The surface covered by this antibody had two parts: a helical face rich in arginine and lysine, and a neighboring stretch of strands and loops where aspartates lay beside hydrophobic side chains. It belonged to a nucleotidyltransferase domain-containing protein from Thermodesulfobacteriota.

Target sequence: MKNIEMLKKEIVKRLRPVDPKSVILFGSHAYGKPDGESDIDLYVVTKDDFIPQNYHEKRKIVRRISRSLMDLRLKVSLDLMVHTSPMNKKFYALRSSFAKEIQEKGIRLL

Starting antibody Fv: VH: QVQLVQSGPEVKKPGTSMKISCKASGFRNTFYYFQWVRQARGQRLEWIGWIAQDDDDTNYAQKFQERVTITRDMSTSTAYMELSSLRSEDTAVYYCAASRGFSFHLRYWGQGTLVTVSS VL: DIQMTQSPSSLSASVGDRVTITCRASQSVDLFLNWYQQKPGRAPKLLIYAARALKSGVPSRFSGSGSGTDFTLTISSLQPEDFATYYCQQIYDPADTFGQGTKLEIK

Structure prediction before any mutation:
Amino acid sequence: MKNIEMLKKEIVKRLRPVDPKSVILFGSHAYGKPDGESDIDLYVVTKDDFIPQNYHEKRKIVRRISRSLMDLRLKVSLDLMVHTSPMNKKFYALRSSFAKEIQEKGIRLL
Amino acid sequence: QVQLVQSGPEVKKPGTSMKISCKASGFRNTFYYFQWVRQARGQRLEWIGWIAQDDDDTNYAQKFQERVTITRDMSTSTAYMELSSLRSEDTAVYYCAASRGFSFHLRYWGQGTLVTVSS
Amino acid sequence: DIQMTQSPSSLSASVGDRVTITCRASQSVDLFLNWYQQKPGRAPKLLIYAARALKSGVPSRFSGSGSGTDFTLTISSLQPEDFATYYCQQIYDPADTFGQGTKLEIK
Repeated sequence: MKNIEMLKKEIVKRLRPVDPKSVILFGSHAYGKPDGESDIDLYVVTKDDFIPQNYHEKRKIVRRISRSLMDLRLKVSLDLMVHTSPMNKKFYALRSSFAKEIQEKGIRLL
Repeated sequence: QVQLVQSGPEVKKPGTSMKISCKASGFRNTFYYFQWVRQARGQRLEWIGWIAQDDDDTNYAQKFQERVTITRDMSTSTAYMELSSLRSEDTAVYYCAASRGFSFHLRYWGQGTLVTVSS
Repeated sequence: DIQMTQSPSSLSASVGDRVTITCRASQSVDLFLNWYQQKPGRAPKLLIYAARALKSGVPSRFSGSGSGTDFTLTISSLQPEDFATYYCQQIYDPADTFGQGTKLEIK
């Protein structure tokens, strides 16, 4: 992938059909100094309104999002974080430095 | 610079318990899942289990289900693994590893902790 | 648990050689397979995820292929630093089992 603006467009194109609640680019490619070893950090919140009850449900959610990005993931290194809506709400309620960084500095793509 | 730093080596008697820690440094990267993997001398990597950092959800390999407890401390970004009823075959290097969100590929690894179980 | 079987268990090769290592799952794991490199006394290092995706910073001589039950790691032209043990791991469904490893040695 040659530049970040083209990458953002390719991410949006693949995730729009999945109809996520939000897609946020974070980390060095959003507000840092990326290098050739830096992964693209992507945080996807789905519109699912449940907290997964077990590990198989959690894996199904990730597999759905990961499959939508699979051809792009074969070309660029993506580090994918996926939450359902209530998981995202719980995560932001923690007020961790990581959650604050995403909320304050992340680039919303969808 | 994300790093996972594990507690030091331990020598234990059979029938006792051990508890090792794994501290993530690098404030900007909160790991979503801490995972534990062990490796006996000359043997394959063996997955033990994981804990989600943002809730108390755990999953353990069936082999360890009755003896392992994985916990975490959100305020210090530290995960713990306790293994009880130790046997000589539990002698191994124990690794913590981490992934973000549901991605599960083990991007970050600790240095390993040697636990030796002998009479 | 999903069983992961690697082949061969060990192999000798020379610098410049092309090497292939295979991994077979007891049931389909789709593309949810990772490859790791481990040198003696060191923690494993992620090379490939999603069966085929090269982690950032890993040399392009490494490649992965396959889906479902049969997967291959290829090193197109061996370098001295590539002599190590290689492991596959499935992450389709817990437990996240590893293959038994393939030791790649200098000839």

All structures and binding outcomes here were computed, not measured at the bench. Binder residues carry H: for the heavy chain or L: for the light chain, and target residues have no prefix. Numbering is sequential along each chain and follows no antibody scheme. Each step altered the parent sequence, the best design so far, and only improvements were carried forward.

## Step 1: CDR-H1 and CDR-L3

With H:T30->S, L:I91->Y and L:D96->F, predicted affinity came out behind the parent sequence. L:D96 had formed a salt bridge with R59, whereas phenylalanine rested against Y55. The backbone hydrogen bond at L:91 also moved from R59 to Y55, and H:F104 lost its packing on R59 and V62. H:30 still only grazed F98. Disruption around R59 was a plausible cause, though no substitution was isolated.

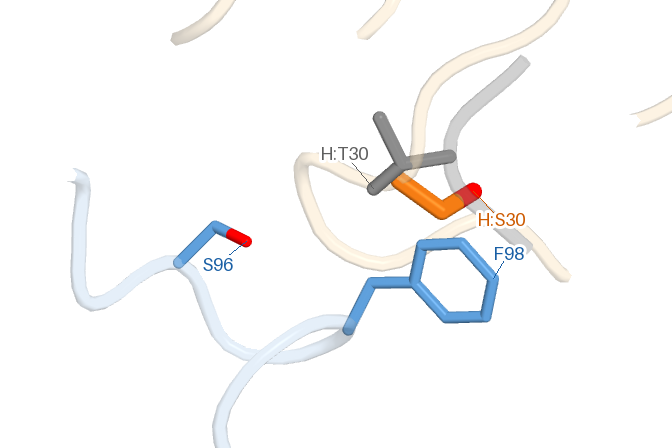
H:T30->S near S96 and F98, with the old side chain gray, the new one orange and target residues blue. Here and below, any dashes link polar atoms that lie close in one sampled model; a bond that most other predictions lack is treated as absent in the text.

## Step 2: The CDR1 loops

Taken together, H:T30->S, H:Y32->W and L:F32->L appeared to strongly disfavor predicted binding, and the complex could not be modelled reliably. L:F32 had lain against R63 and S66, while the two heavy-chain residues had made little or no contact. Losing that ring may have mattered, as may the added bulk of tryptophan.

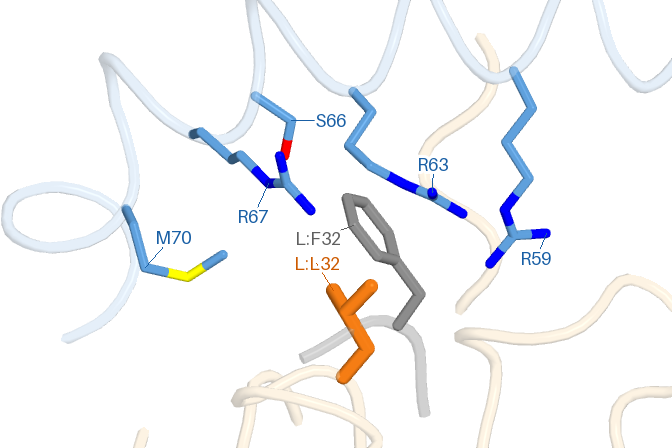
L:F32->L with R59, R63, S66, R67 and M70.

## Step 3: A charge reversal

The computed verdict on L:D93->K was destabilizing for binding. This CDR-L3 aspartate had nestled against H56 and hydrogen-bonded to it. Lysine only brushed R59 and R63, so it probably paid both for the lost bond and for bringing positive charge near arginines.

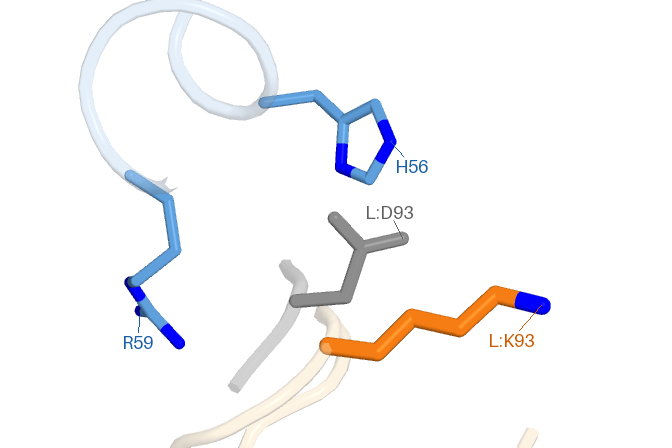
L:D93->K with H56 and R59.

## Step 4: Arginine in CDR-H3

Modelled with the target, the H:F104->R variant was seemingly a far weaker binder, with no dependable placement. The phenylalanine had covered R59 and V62. An aromatic face can lie along an arginine and a valine alike, whereas another arginine would likely repel the first and suit the second poorly.

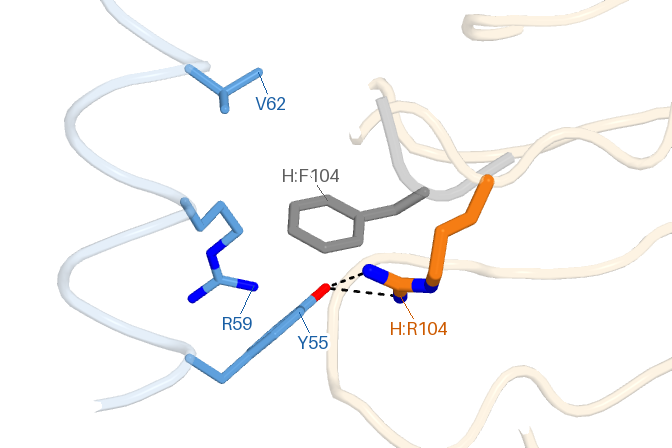
H:F104->R with Y55, R59 and V62.

## Step 5: Leucine at L:96

The predicted affinity of the L:D96->L variant fell far behind the parent sequence, and its binding geometry was uncertain. Leucine has roughly the shape of aspartate but cannot form its salt bridge with R59. This lone substitution strengthened the case that the charge mattered.

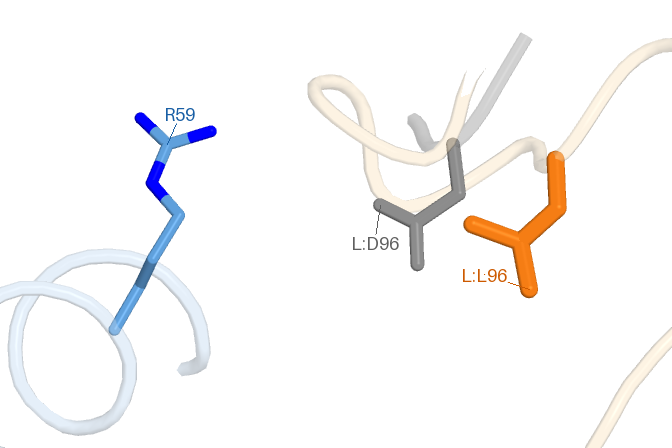
L:D96->L with R59.

## Step 6: Hydrophobic exchanges

As a group, H:F102->L, L:Y49->M and L:A50->V appeared neutral for predicted binding and were not kept. In CDR-H3, leucine preserved the phenylalanine's contacts with K58, V62, V82 and M87. Methionine gave up the framework tyrosine's packing on R73 and its hydrogen bond to the L78 backbone, while valine in CDR-L2 settled against M70. Gains and losses may have cancelled.

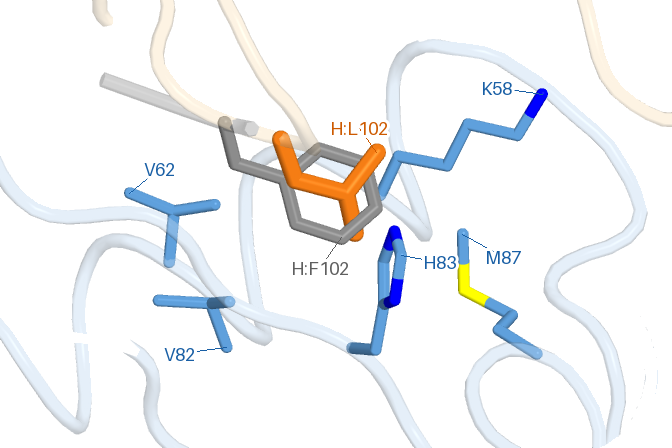
H:F102->L with K58, V62, V82, H83 and M87.

## Step 7: Along the helical face

For H:F104->I, L:L31->K and L:F32->W, the prediction was strongly destabilizing for binding, and no trustworthy arrangement emerged. H:F104 had sat on R59 and V62, L:L31 on M70, and L:F32 on R63 and S66. Reshaping both aromatic contacts while placing a charge by methionine may have spoiled the fit.

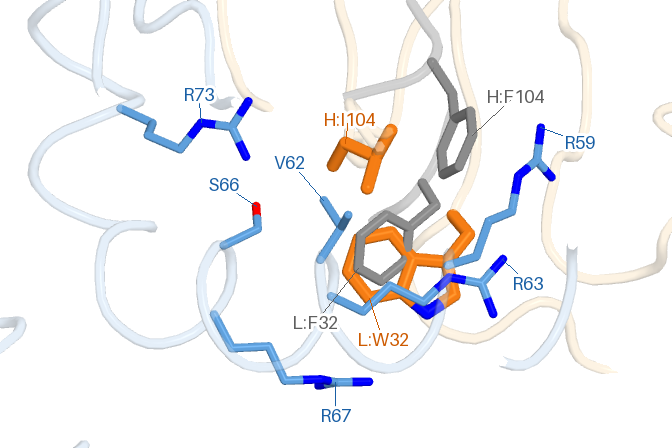
L:F32->W and H:F104->I with R59, V62, R63, S66 and R67.

## Step 8: Two tryptophans and a glutamine

The variant carrying H:D57->W, L:Y92->Q and L:P94->W was modelled as a much weaker binder, without a clear position on the target. It removed a CDR-H2 acid that had paired with K58, a CDR-L3 ring that had leaned on R63, and a proline tucked against Y55 and R59. Any of those losses, or crowding by tryptophan, could have been responsible.

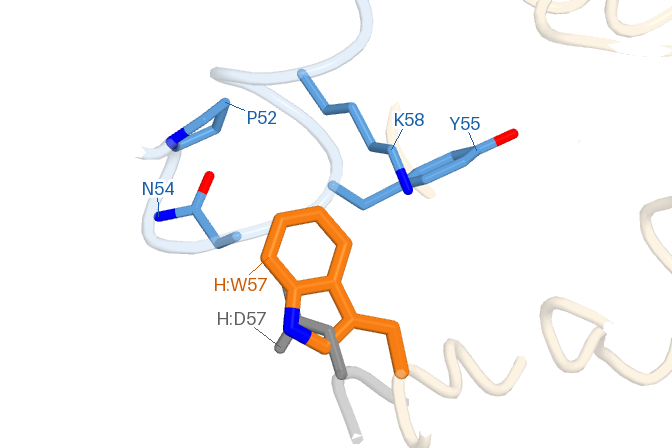
H:D57->W with P52, N54, Y55 and K58.

## Step 9: Smaller heavy-chain residues

With H:F27->G, H:F102->V and H:R107->H, predicted affinity came out even, so the parent sequence stayed. Neither residue at H:27 engaged the target consistently. Valine kept V62 and V82, exchanged K58 and M87 for L80 and M81, and formed a backbone-to-backbone hydrogen bond with L80. Histidine replaced salt bridges to D39 and D79 with a hydrogen bond to D39. New packing elsewhere, on M81, H83 and F98, may have compensated.

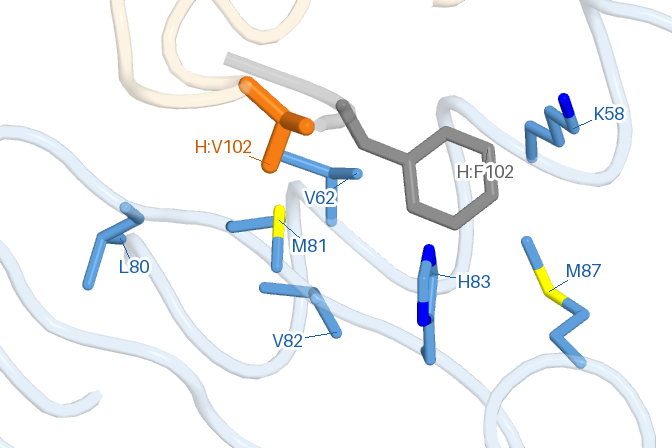
H:F102->V with K58, V62, L80, M81, V82 and M87.

## Step 10: Removing charges

In combination, H:R28->I, H:R100->N and L:D96->Q appeared to disfavor modelled binding. Salt bridges vanished from H:28 to E101, from H:100 to D41 and D79, and from L:96 to R59, as did that between the unchanged H:D57 and K58. Asparagine hydrogen-bonded to D79 and L:D30 gained a bridge to R63, but such gains apparently fell short.

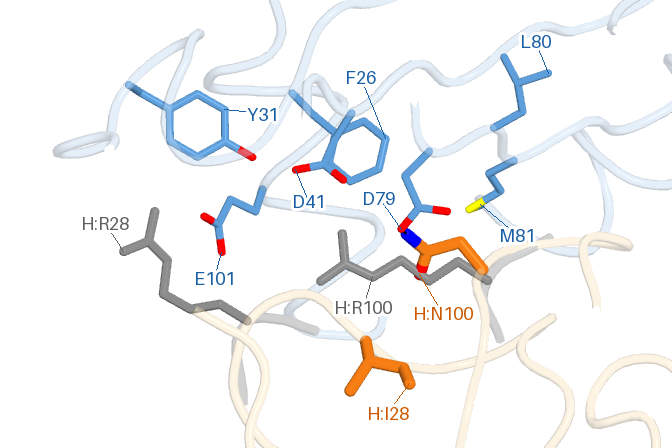
H:R100->N and H:R28->I with D41, D79, M81 and E101.

## Step 11: Lysine at H:100

The computed verdict on H:R100->K was stabilizing for binding, and this variant became the parent sequence. The CDR-H3 lysine kept the packing and salt bridge with D79 and switched its other partner from D41 to D39, while H:F104 slipped off V62. Its compact charged tip may have suited the acidic cluster, but the contacts alone did not explain the gain.

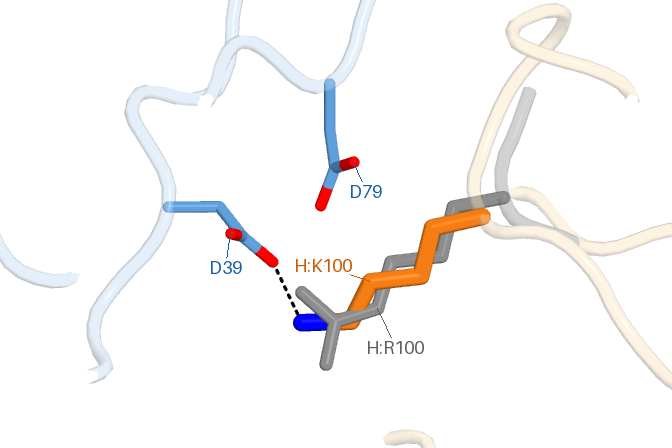
H:R100->K with D39 and D79, the old binder laid onto the new pose.

## Step 12: Leucine at L:92

In the modelled complex, L:Y92->L seemingly made a far weaker binder, whose placement was unresolved. Tyrosine had met R63 through both packing and a backbone hydrogen bond. Leucine offers the same backbone, which suggested that the side chain mattered, either lying flat against arginine or holding CDR-L3 in shape.

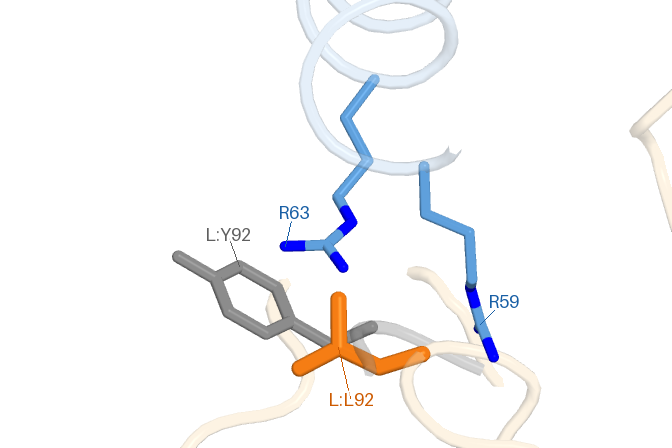
L:Y92->L with R59 and R63.

## Step 13: Glutamine at H:100

The predicted affinity of H:K100->Q came out far behind the parent sequence. Lysine's salt bridges gave way to glancing contact with D39, D41 and D79. Elsewhere, H:N29 lost a hydrogen bond to E101 and H:D57 left Y55. Like the earlier asparagine, glutamine is neutral, so this acidic patch seemed to call for a positive charge.

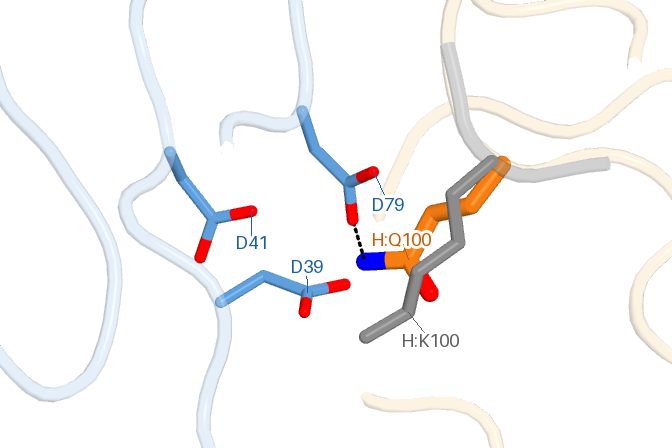
H:K100->Q with D39, D41 and D79.

## Step 14: Two tyrosines and an asparagine

Taken together, H:F31->Y, H:F102->N and L:I91->Y appeared to favor predicted binding, and all joined the parent sequence. Asparagine shed some packing but kept V62 and the backbone bond to L80 already present in its parent, and it added a hydrogen bond to the V82 backbone. H:Y31 held M81 and F98 but lost F91, L:Y91 kept the backbone bond to R59, and H:K100 gained a salt bridge with D41. Better polar pairing along the strands may have helped, though no single substitution could be credited.

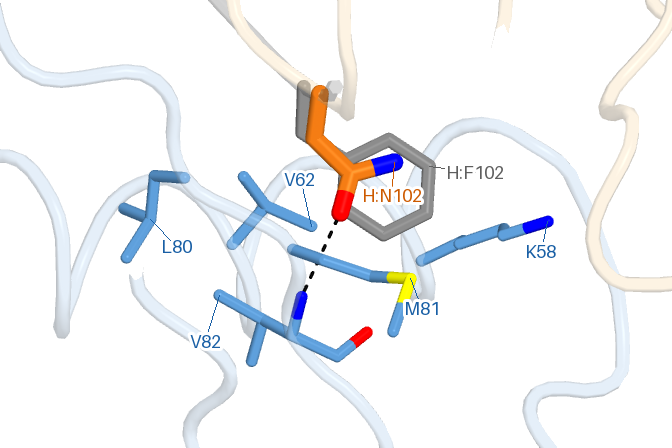
H:F102->N with K58, V62, L80, M81 and V82.

## Step 15: Changes across three loops

For H:Y31->I, L:A53->R and L:Y92->Q, the computed verdict was sharply destabilizing for binding, leaving no credible complex to inspect. H:Y31 had rested on M81 and F98, and the small L:A53 on L74, where arginine might fit poorly. Given step 12, removing the L:Y92 ring from R63 could have been enough.

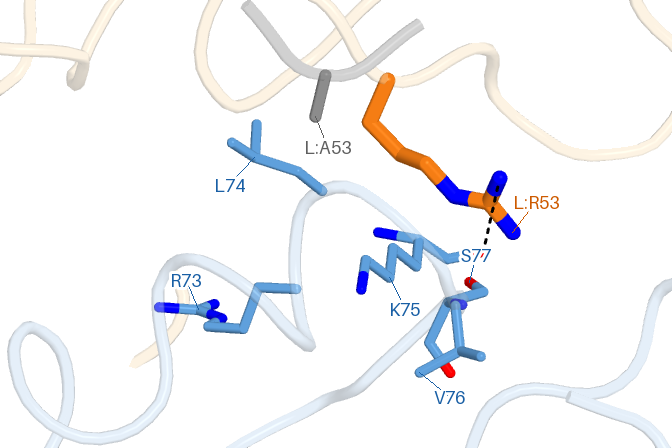
L:A53->R with R73, L74, K75, V76 and S77.

## Step 16: Redistributing charge

The variant with H:Y31->R, L:R52->H and L:D96->N was predicted to be a much weaker binder and could not be placed with confidence. Arginine brought charge to a position facing the hydrophobic M81 and F98, while asparagine removed the charge paired with R59. Both seemed likelier causes than the loss of L:R52, which had only skimmed L74.

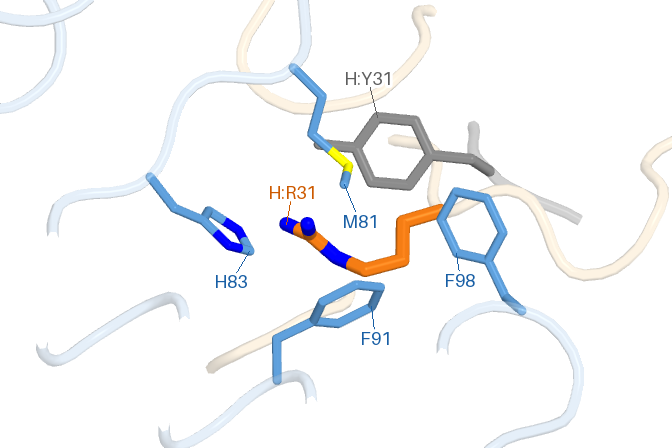
H:Y31->R with M81, H83, F91 and F98.

## Step 17: CDR-H1 and CDR-H3

With H:T30->S, H:S103->N and H:F104->Y, predicted affinity came out ahead, and the set was kept. Where H:S103 had made only faint contact, asparagine hydrogen-bonded to R73, D79 and the backbones of L78 and L80. Tyrosine stayed on R59 and regained V62, preserving the ring that arginine and isoleucine had lacked. H:30 remained marginal, while H:D57 gained packing on Y55 and L:Y49 on R73. The new hydrogen bonds and the aromatic fit were both plausible contributors, but were not tested apart.

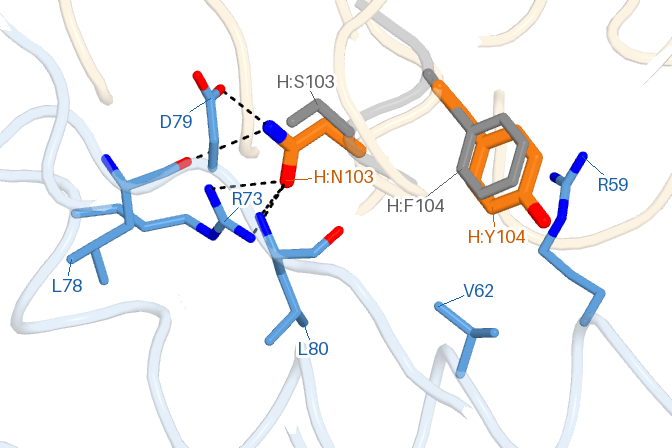
H:S103->N and H:F104->Y with R59, V62, R73, L78, D79 and L80.

## What the predictions favored

The design from step 17 was the best overall, with far better predicted binding than the start and a confidently modelled interface. It carried H:T30->S, H:F31->Y, H:R100->K, H:F102->N, H:S103->N, H:F104->Y and L:I91->Y.

Final sequence: VH: QVQLVQSGPEVKKPGTSMKISCKASGFRNSYYYFQWVRQARGQRLEWIGWIAQDDDDTNYAQKFQERVTITRDMSTSTAYMELSSLRSEDTAVYYCAASKGNNYHLRYWGQGTLVTVSS VL: DIQMTQSPSSLSASVGDRVTITCRASQSVDLFLNWYQQKPGRAPKLLIYAARALKSGVPSRFSGSGSGTDFTLTISSLQPEDFATYYCQQYYDPADTFGQGTKLEIK

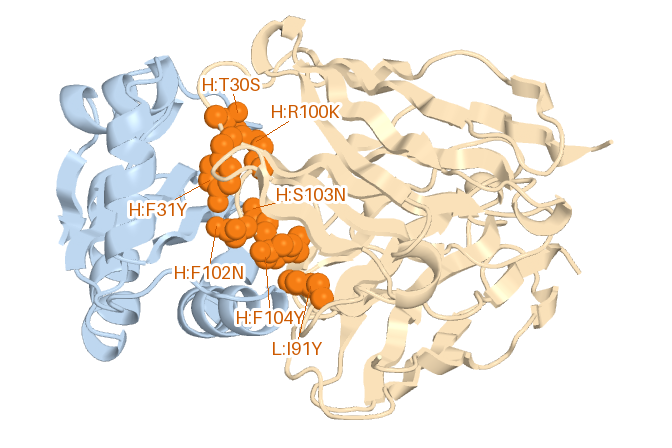
The whole final complex, with the target pale blue, the binder pale orange and side chains that differ from the start as orange spheres.

On the acidic side of the site, the predictions favored positive charge: lysine at H:100 against D79, accompanied by H:R107 against D39 and D79. Asparagines at H:102 and H:103 suited the strand backbone from L78 to V82, probably because amides both donate and accept hydrogen bonds. Each arrived with other substitutions, and H:102 also held leucine or valine in variants that came out even. An aromatic residue at H:31 covered M81 and F98.

On the helical face, the predictions favored acids and rings. L:D96 paired with R59 and L:D93 with H56 and R63, while aromatic side chains at H:104, L:32 and L:92 lay against the arginine-rich helix. The clearest things to avoid, each seen in a single substitution, were neutralizing H:100 or L:96, putting positive charge at L:93 or H:104, and taking the ring away from L:92.